# Shaping a minibinder against translation initiation factor 6

The surface covered on translation initiation factor 6 from Thermoprotei was a patchwork of helices and loops, with aromatic and aliphatic side chains lying among polar and charged ones.

Target sequence: MKSEKLSVERTAIYGNPNVGVYVFTNERFSLVPKDIPEKFEKLVKETLKVSVYRTTLAESPLIGVFAAGNSNGIVLSKFVTDRELEVLKNIVGDELNIDVLRNIKESALGNLILTNDKAAIVSPLINKKSLKRIEDVLSVEVVQRDIAGSPLVSSVAVTSNKGAIVYPLVSENEIEELESILHVQVDVGTVNRGSIFLRSGMVVNTKGCIVGYDTTGPELLRIQKVFF

Starting binder, 88 residues: NAKEVDAEVVVEIKSKDGKKAKADVVLMFDDKLYKADVDDAIINEDENVVFEMEVEGKTYRIEATIKESEQLFGDVYAGGKVKIEEIN

A model of the two together, with the target as the first chain:
Amino acid sequence: MKSEKLSVERTAIYGNPNVGVYVFTNERFSLVPKDIPEKFEKLVKETLKVSVYRTTLAESPLIGVFAAGNSNGIVLSKFVTDRELEVLKNIVGDELNIDVLRNIKESALGNLILTNDKAAIVSPLINKKSLKRIEDVLSVEVVQRDIAGSPLVSSVAVTSNKGAIVYPLVSENEIEELESILHVQVDVGTVNRGSIFLRSGMVVNTKGCIVGYDTTGPELLRIQKVFF
Amino acid sequence: NAKEVDAEVVVEIKSKDGKKAKADVVLMFDDKLYKADVDDAIINEDENVVFEMEVEGKTYRIEATIKESEQLFGDVYAGGKVKIEEIN
Repeated sequence: MKSEKLSVERTAIYGNPNVGVYVFTNERFSLVPKDIPEKFEKLVKETLKVSVYRTTLAESPLIGVFAAGNSNGIVLSKFVTDRELEVLKNIVGDELNIDVLRNIKESALGNLILTNDKAAIVSPLINKKSLKRIEDVLSVEVVQRDIAGSPLVSSVAVTSNKGAIVYPLVSENEIEELESILHVQVDVGTVNRGSIFLRSGMVVNTKGCIVGYDTTGPELLRIQKVFF
Repeated sequence: NAKEVDAEVVVEIKSKDGKKAKADVVLMFDDKLYKADVDDAIINEDENVVFEMEVEGKTYRIEATIKESEQLFGDVYAGGKVKIEEIN
């Protein structure tokens, strides 16, 4: 008889099921807001199996908005202060590339850069001159494209080193393209009872997933199948 | 006198009641960061979020486009275009 443990935990933070807005994670660590309950910090640590660090980005709890990255590096929005950058470098800087993207117009990098440790997809909104810098920080091949017509490539998709979920408008032909780019299996899904905004509703690594409280049983099983 | 200035904003909508909203705002203006809790933001017919805030003793009317943000929970709009107008 096989014992099976679900790697997916439902929660809310600040009463909101869009938990991914407040969290960054990779395979090594997670960043969470300074004022979250200890219960949430423990949930992140136990579910994602990583060190958890409390911080701000842009003097706010909107960590998932202002950061994008993988286990090789993190790119930060221009709204991130020099103090916050210094703090982050002291926490993880010896093991990761960290850079603030000051020469782009767009600030919400969490919606614009979809990356795992194998590849990155960068929104067409980001100027082409910045692509080499993003590639250097993330240390993976970068492909600039939309996803099913959306330039918010990390709003409507999430990926880990084991899988990716994309929003249901993505066709089977495009799924095959994304599998080739991201080097993982790709399937469609939703969170929070039909929401297509996957990055805002969840964070995932190869060890676990934290997803918004409104997420249904069928949605949880899809996440389990794709990522675990 | 009303002026258009170059600025960027991130708006987190905390709650809505019809066209009225409460929001937390992070504004970058003149390379400085400002934060406000706004209780009386308006979501207009163009789906822009409109509010007023003080920046260094002056009041500005800010209109932020909910461009390409398609989810409004704890509701974050970022990276959109911003119109800012100084109010006398």

All structures and binding effects here were computed rather than measured, so however plausible, they remain predictions. Each mutant was made from, and compared with, the best design so far, called the parent. Swaps were always in the binder.

## The strands and the loop before strand 8

The first mutant made two swaps on strand 2, E8->D + E12->V. Neither glutamate had assignable contacts, since the starting binder could not be placed reliably. The pair was expected to enhance affinity and was carried forward. D8 formed a salt bridge with target K78 and rested on target F79, while V12 met target V21 and L62. Valine probably suited that greasy patch better than a carboxylate, though neither swap was tested alone.

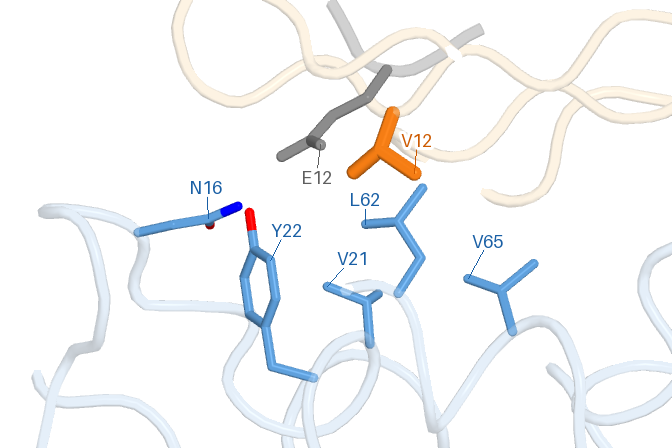
E12->V near target V21, Y22 and L62, with the old side chain gray, the new one orange and target residues blue. Dashes in these pictures mark polar contacts in a single prediction; some don't hold up in repeat predictions, and the text doesn't count them.

In K67->R + D75->V, the lysine had no lasting partner and the aspartate had hydrogen-bonded to target N18. Predicted affinity hardly moved, so the parent stayed. R67 remained free, V75 touched target V21, and binder K35 gained a hydrogen bond to the target's E59 backbone. Gains and losses may have cancelled.

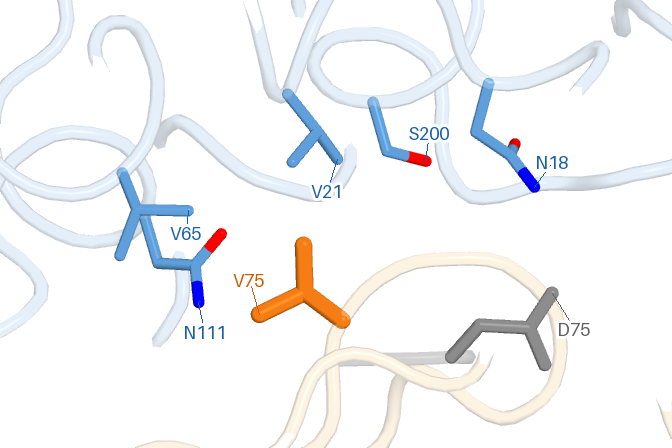
D75->V with target N18, V21 and S200.

L33->F + F73->H replaced a strand 4 leucine lying against target A58, E59 and F79, and a loop phenylalanine against target L152. This was expected to reduce affinity sharply. No dependable complex emerged, so contacts could not explain the loss.

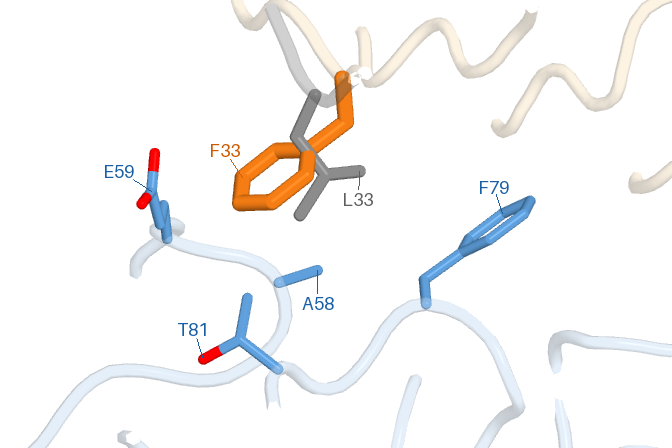
L33->F with target A58, E59, F79 and T81.

Next, D8->H + V76->L altered the aspartate paired with target K78 and a strand 8 valine touching target V65. Reduced affinity was predicted, and the binder's placement became uncertain. Histidine, being mostly neutral, would presumably forfeit the salt bridge, though the larger leucine could also have contributed.

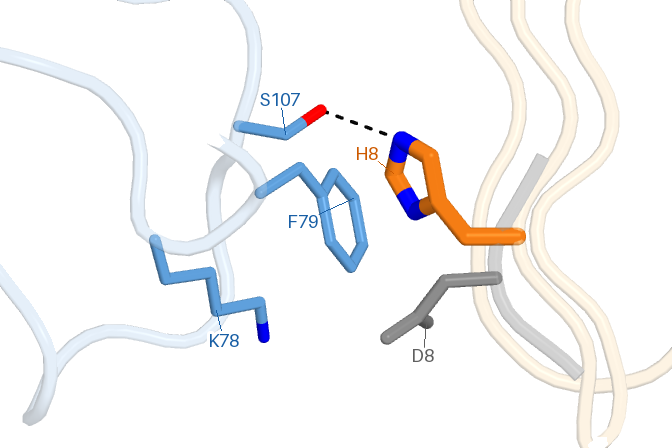
D8->H with target K78, F79 and S107.

K67->R + L72->F + D75->V + G80->Q revisited an earlier pair with two additions. Of the old residues, only D75 had a steady partner, target N18. The combination was expected to enhance affinity greatly and became the parent. F72 leaned on target F197, V75 nestled against target N18, F197 and S200, and Q80 lay along target K105, hydrogen-bonding to its backbone. Binder K35 again bonded to the target's E59 backbone, while R67 sat near the like charge of target K105. Since the earlier pair had been neutral, the additions probably mattered, perhaps by covering the aromatic ring together with V75 and anchoring strand 8.

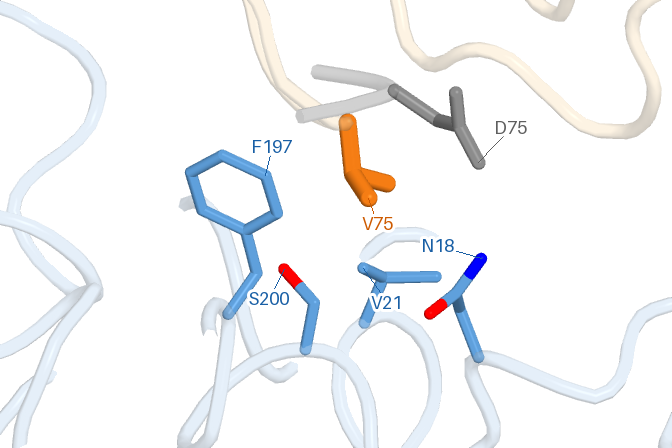
D75->V with target N18, V21, F197 and S200.

## Around target E59 and F79

D8->F + L33->F + R67->L + F73->Y changed the partner of target K78, the leucine beside target A58, the arginine near target K105 and a ring grazing target F197. A large reduction in affinity was expected. The binder shifted: F8 touched target F79 and S107 but offered no salt bridge, and F33 traded target F79 for T81. L67 was unengaged, Y73 made only glancing contacts, and binder V10 left target F66 and F79. The added rings may have pushed the sheet out of position.

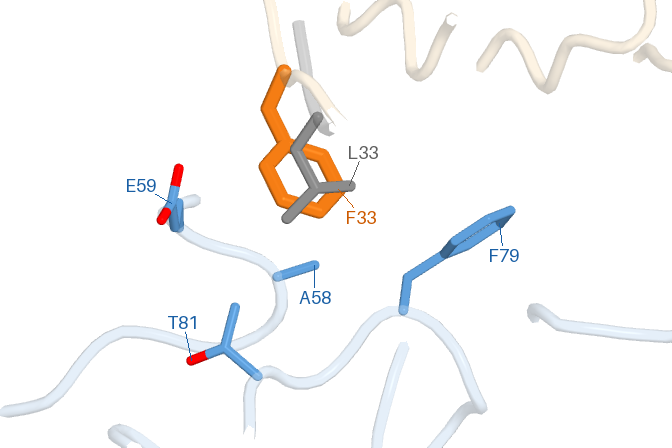
L33->F beside target A58, E59, F79 and T81.

With D8->H + V11->L + L33->M + Q80->T, the contacts at stake included target K78, F79, A58 and K105; V11 had none. The swaps were expected to reduce affinity substantially. In a displaced complex, H8, L11 and T80 held nothing steadily, and M33 kept only target E59. New hydrogen bonds from the binder backbone to target N18 and N111 apparently could not compensate.

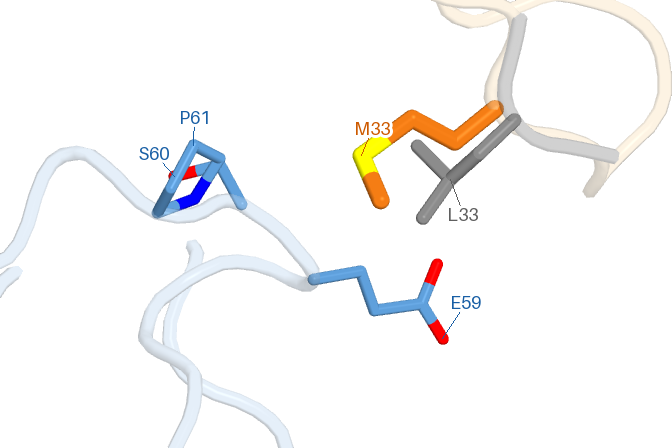
L33->M with target E59, S60 and P61, the old binder overlaid on the new placement.

D8->K + V12->D + V26->F + L33->M involved positions 8 and 33 again, plus the valine on target V21 and L62 and a strand 3 valine on target F66 and F79. Predicted affinity fell steeply, and no trustworthy arrangement was found. A lysine facing a lysine, a charge on a nonpolar patch and crowded rings were all plausible causes.

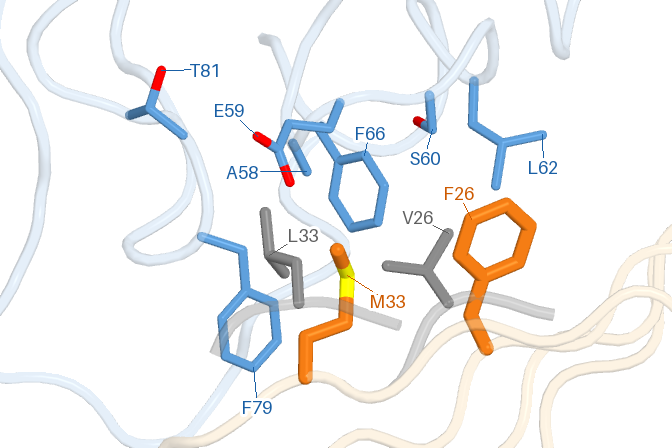
V26->F + L33->M with target A58, E59, F66 and F79.

L33->Y + A78->L enlarged the leucine against target A58, E59 and F79 and an alanine that brushed target S107 and A108. Affinity was expected to drop heavily. L78 reached target A108, but the binder moved, Y33 and V10 lacked contact with target F79, and the D8 salt bridge broke. Extra bulk at either site may have levered the sheet away.

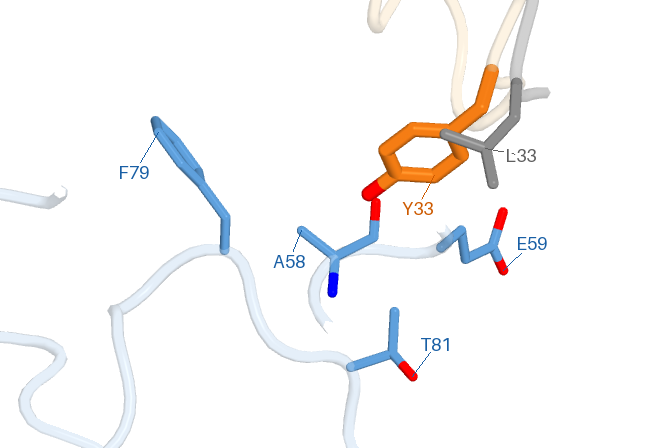
L33->Y with target A58, E59 and F79, the old binder overlaid on the new placement.

## Target K105 and the patch around L62 and F66

Before I13->E + R67->K, the isoleucine had skimmed target N16 and N18, and the arginine had neighboured target K105. The pair was expected to reduce affinity severely, and left no credible docking. Earlier designs had docked with K67, making the new glutamate the likelier cause.

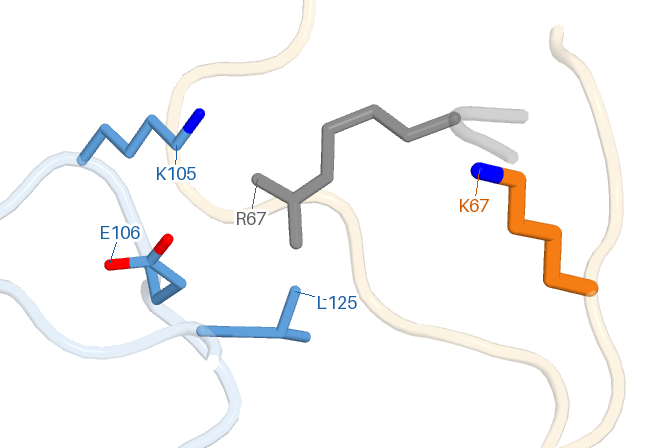
R67->K with target K105, E106 and L125, the mutant overlaid on the parent's placement.

V9->I + D24->Y + R67->V + V76->N changed residues that respectively grazed target F79, touched L62, approached K105 and touched V65. Expected affinity was essentially unchanged, and the parent was retained. Y24 spread across target S60, P61 and L62, and binder K35 exchanged its backbone bond for a salt bridge with target E59. I9 stayed marginal, while V67 and N76 had no steady partners. Wider coverage at position 24 may have offset losing target V65.

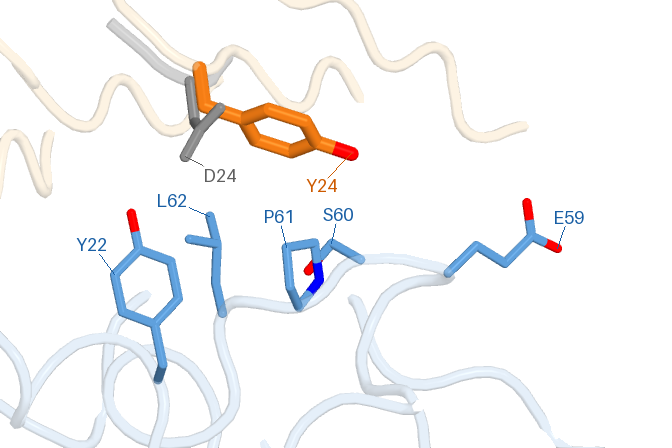
D24->Y with target S60, P61 and L62.

D24->E + V26->I added a carbon each to the residue on target L62 and the one on target F66 and F79. The prediction was for much lower affinity. Both kept their partners, but binder V12 lost target V21 and binder V75 lost target N18. The longer side chains perhaps propped the surfaces apart, although the contacts hardly explained so large an effect.

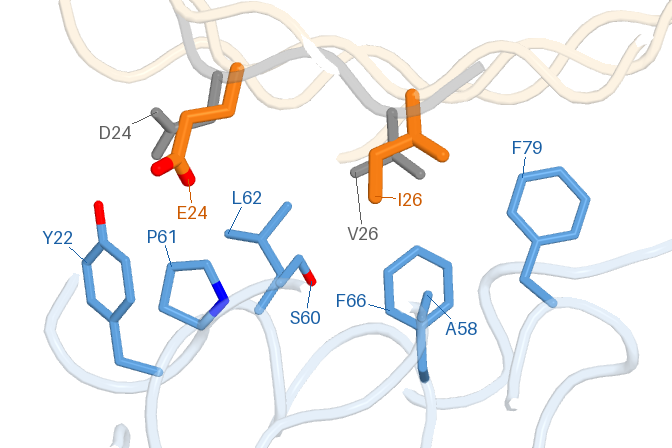
D24->E + V26->I with target Y22, L62, F66 and F79.

In V10->F + R67->P, the valine had sat against target F66 and F79, and the arginine near target K105. These swaps were expected to reduce affinity greatly. F10 settled on target V65 and F66 in a shifted complex lacking the D8 salt bridge, and P67 found no partner. The ring may have been too large, and proline, with no backbone NH, may have disturbed strand 7.

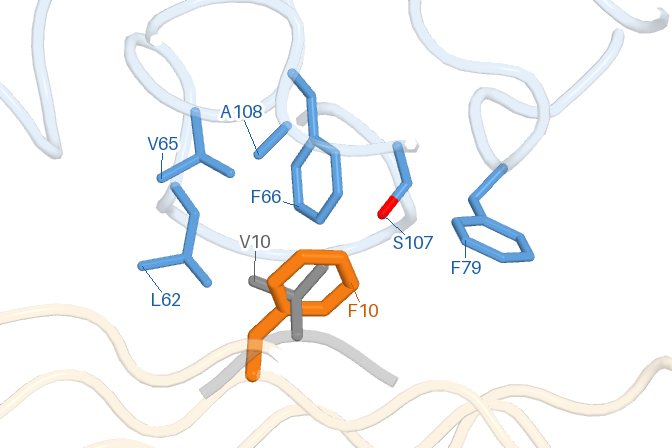
V10->F with target V65, F66 and F79.

D8->A + D24->L + M28->V + Q80->E replaced D8 and M28, both against target K78 and F79, along with the partners of target L62 and K105. A major loss of affinity was predicted, with no reliable geometry to inspect. Trimming both side chains from the same target loop was one possible reason.

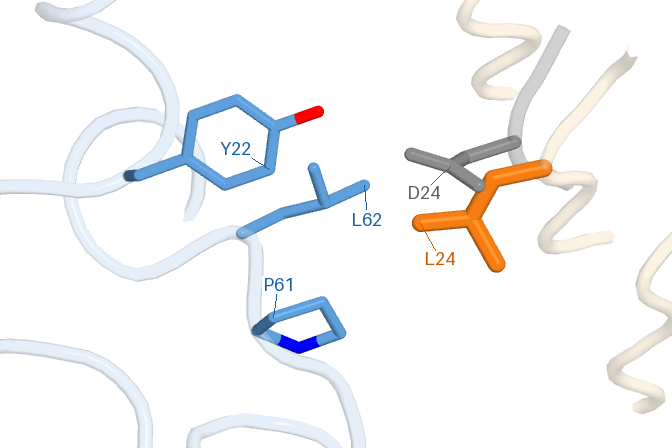
D24->L with target Y22, P61 and L62.

V12->A + M28->Y shrank the residue on target V21 and L62 and enlarged one on target K78 and F79. This mutant was expected to reduce affinity. A12 retained only target L62 and Y28 only target F79, which binder V10 no longer reached. Thinner nonpolar coverage probably contributed.

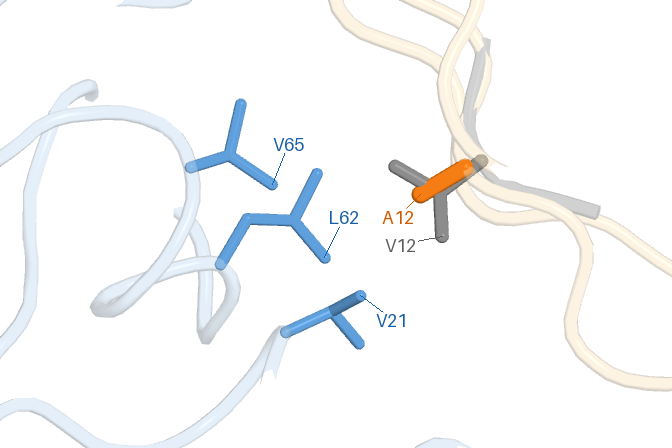
V12->A with target V21, L62 and V65.

## Target Y22 and the loop at E106

D24->Q + F73->H exchanged the aspartate on target L62 and the ring at the fringe of target F197. It was expected to enhance affinity strongly and became the parent. Q24 kept target L62 while lying against and hydrogen-bonding to target Y22; H73 remained peripheral. Binder K35 gained a salt bridge with target E59, and binder L33 let go of target F79. A neutral amide plausibly suited this partly nonpolar site, though its effect was not isolated from the histidine's.

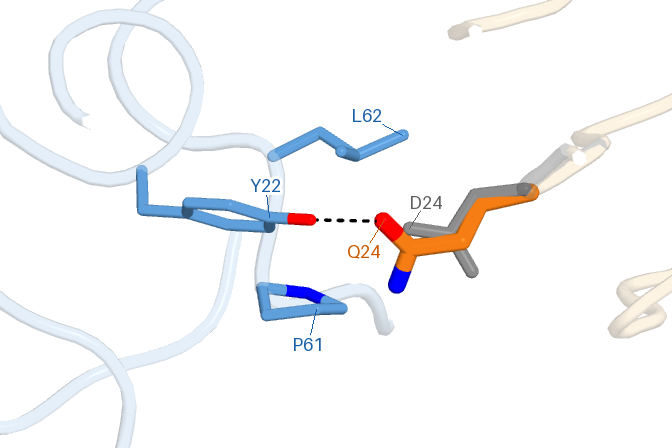
D24->Q with target Y22, P61 and L62.

D8->P + E68->F replaced the aspartate bridging to target K78 and a strand 7 glutamate that touched target E106 and hydrogen-bonded to the backbone of target S107 and A108. Greatly reduced affinity was expected. P8 still touched target K78 and F79, without a charge to pair, and F68 turned to target L125 and L152. Binder V10, M28 and V75 also shed contacts. Nonpolar contact seemed a poor substitute for the polar anchors.

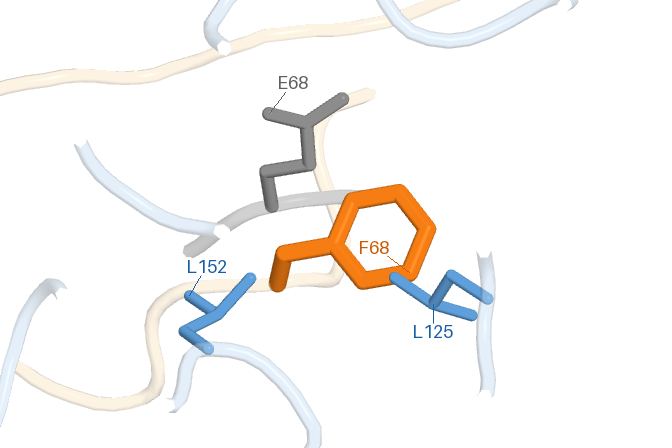
E68->F with target L125 and L152, the old binder overlaid on the new placement.

## The whole interface

The best design carried E8->D + E12->V + D24->Q + K67->R + L72->F + F73->H + D75->V + G80->Q. Its interface was modelled with confidence, and its expected affinity was far above the starting binder's.

Final sequence: NAKEVDADVVVVIKSKDGKKAKAQVVLMFDDKLYKADVDDAIINEDENVVFEMEVEGKTYRIEATIRESEQFHGVVYAGQKVKIEEIN

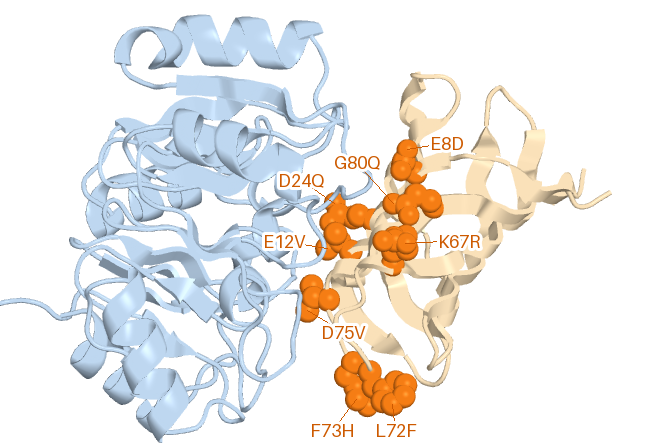
The final complex, with the target pale blue, the binder pale orange and side chains differing from the start as orange spheres.

The predictions favored modest nonpolar side chains across the sheet: V10 and V26 on target F66 and F79, V12 on target V21 and L62, M28 on target K78 and F79, and L33 beside target A58. In the loop, V75 covered target F197.

Around these they favored matched polar groups: D8 for target K78, K35 for target E59, Q24 for target Y22, and E68 and Q80 for the target backbone between K105 and A108. R67 also paired with target E106, and E70, never varied, bonded to target N111 and S155.

On this evidence, the things to avoid were removing the acid at binder position 8, replacing L33, enlarging V10 or V26, and shrinking or charging V12. Each accompanied lower predicted affinity, though always alongside other swaps.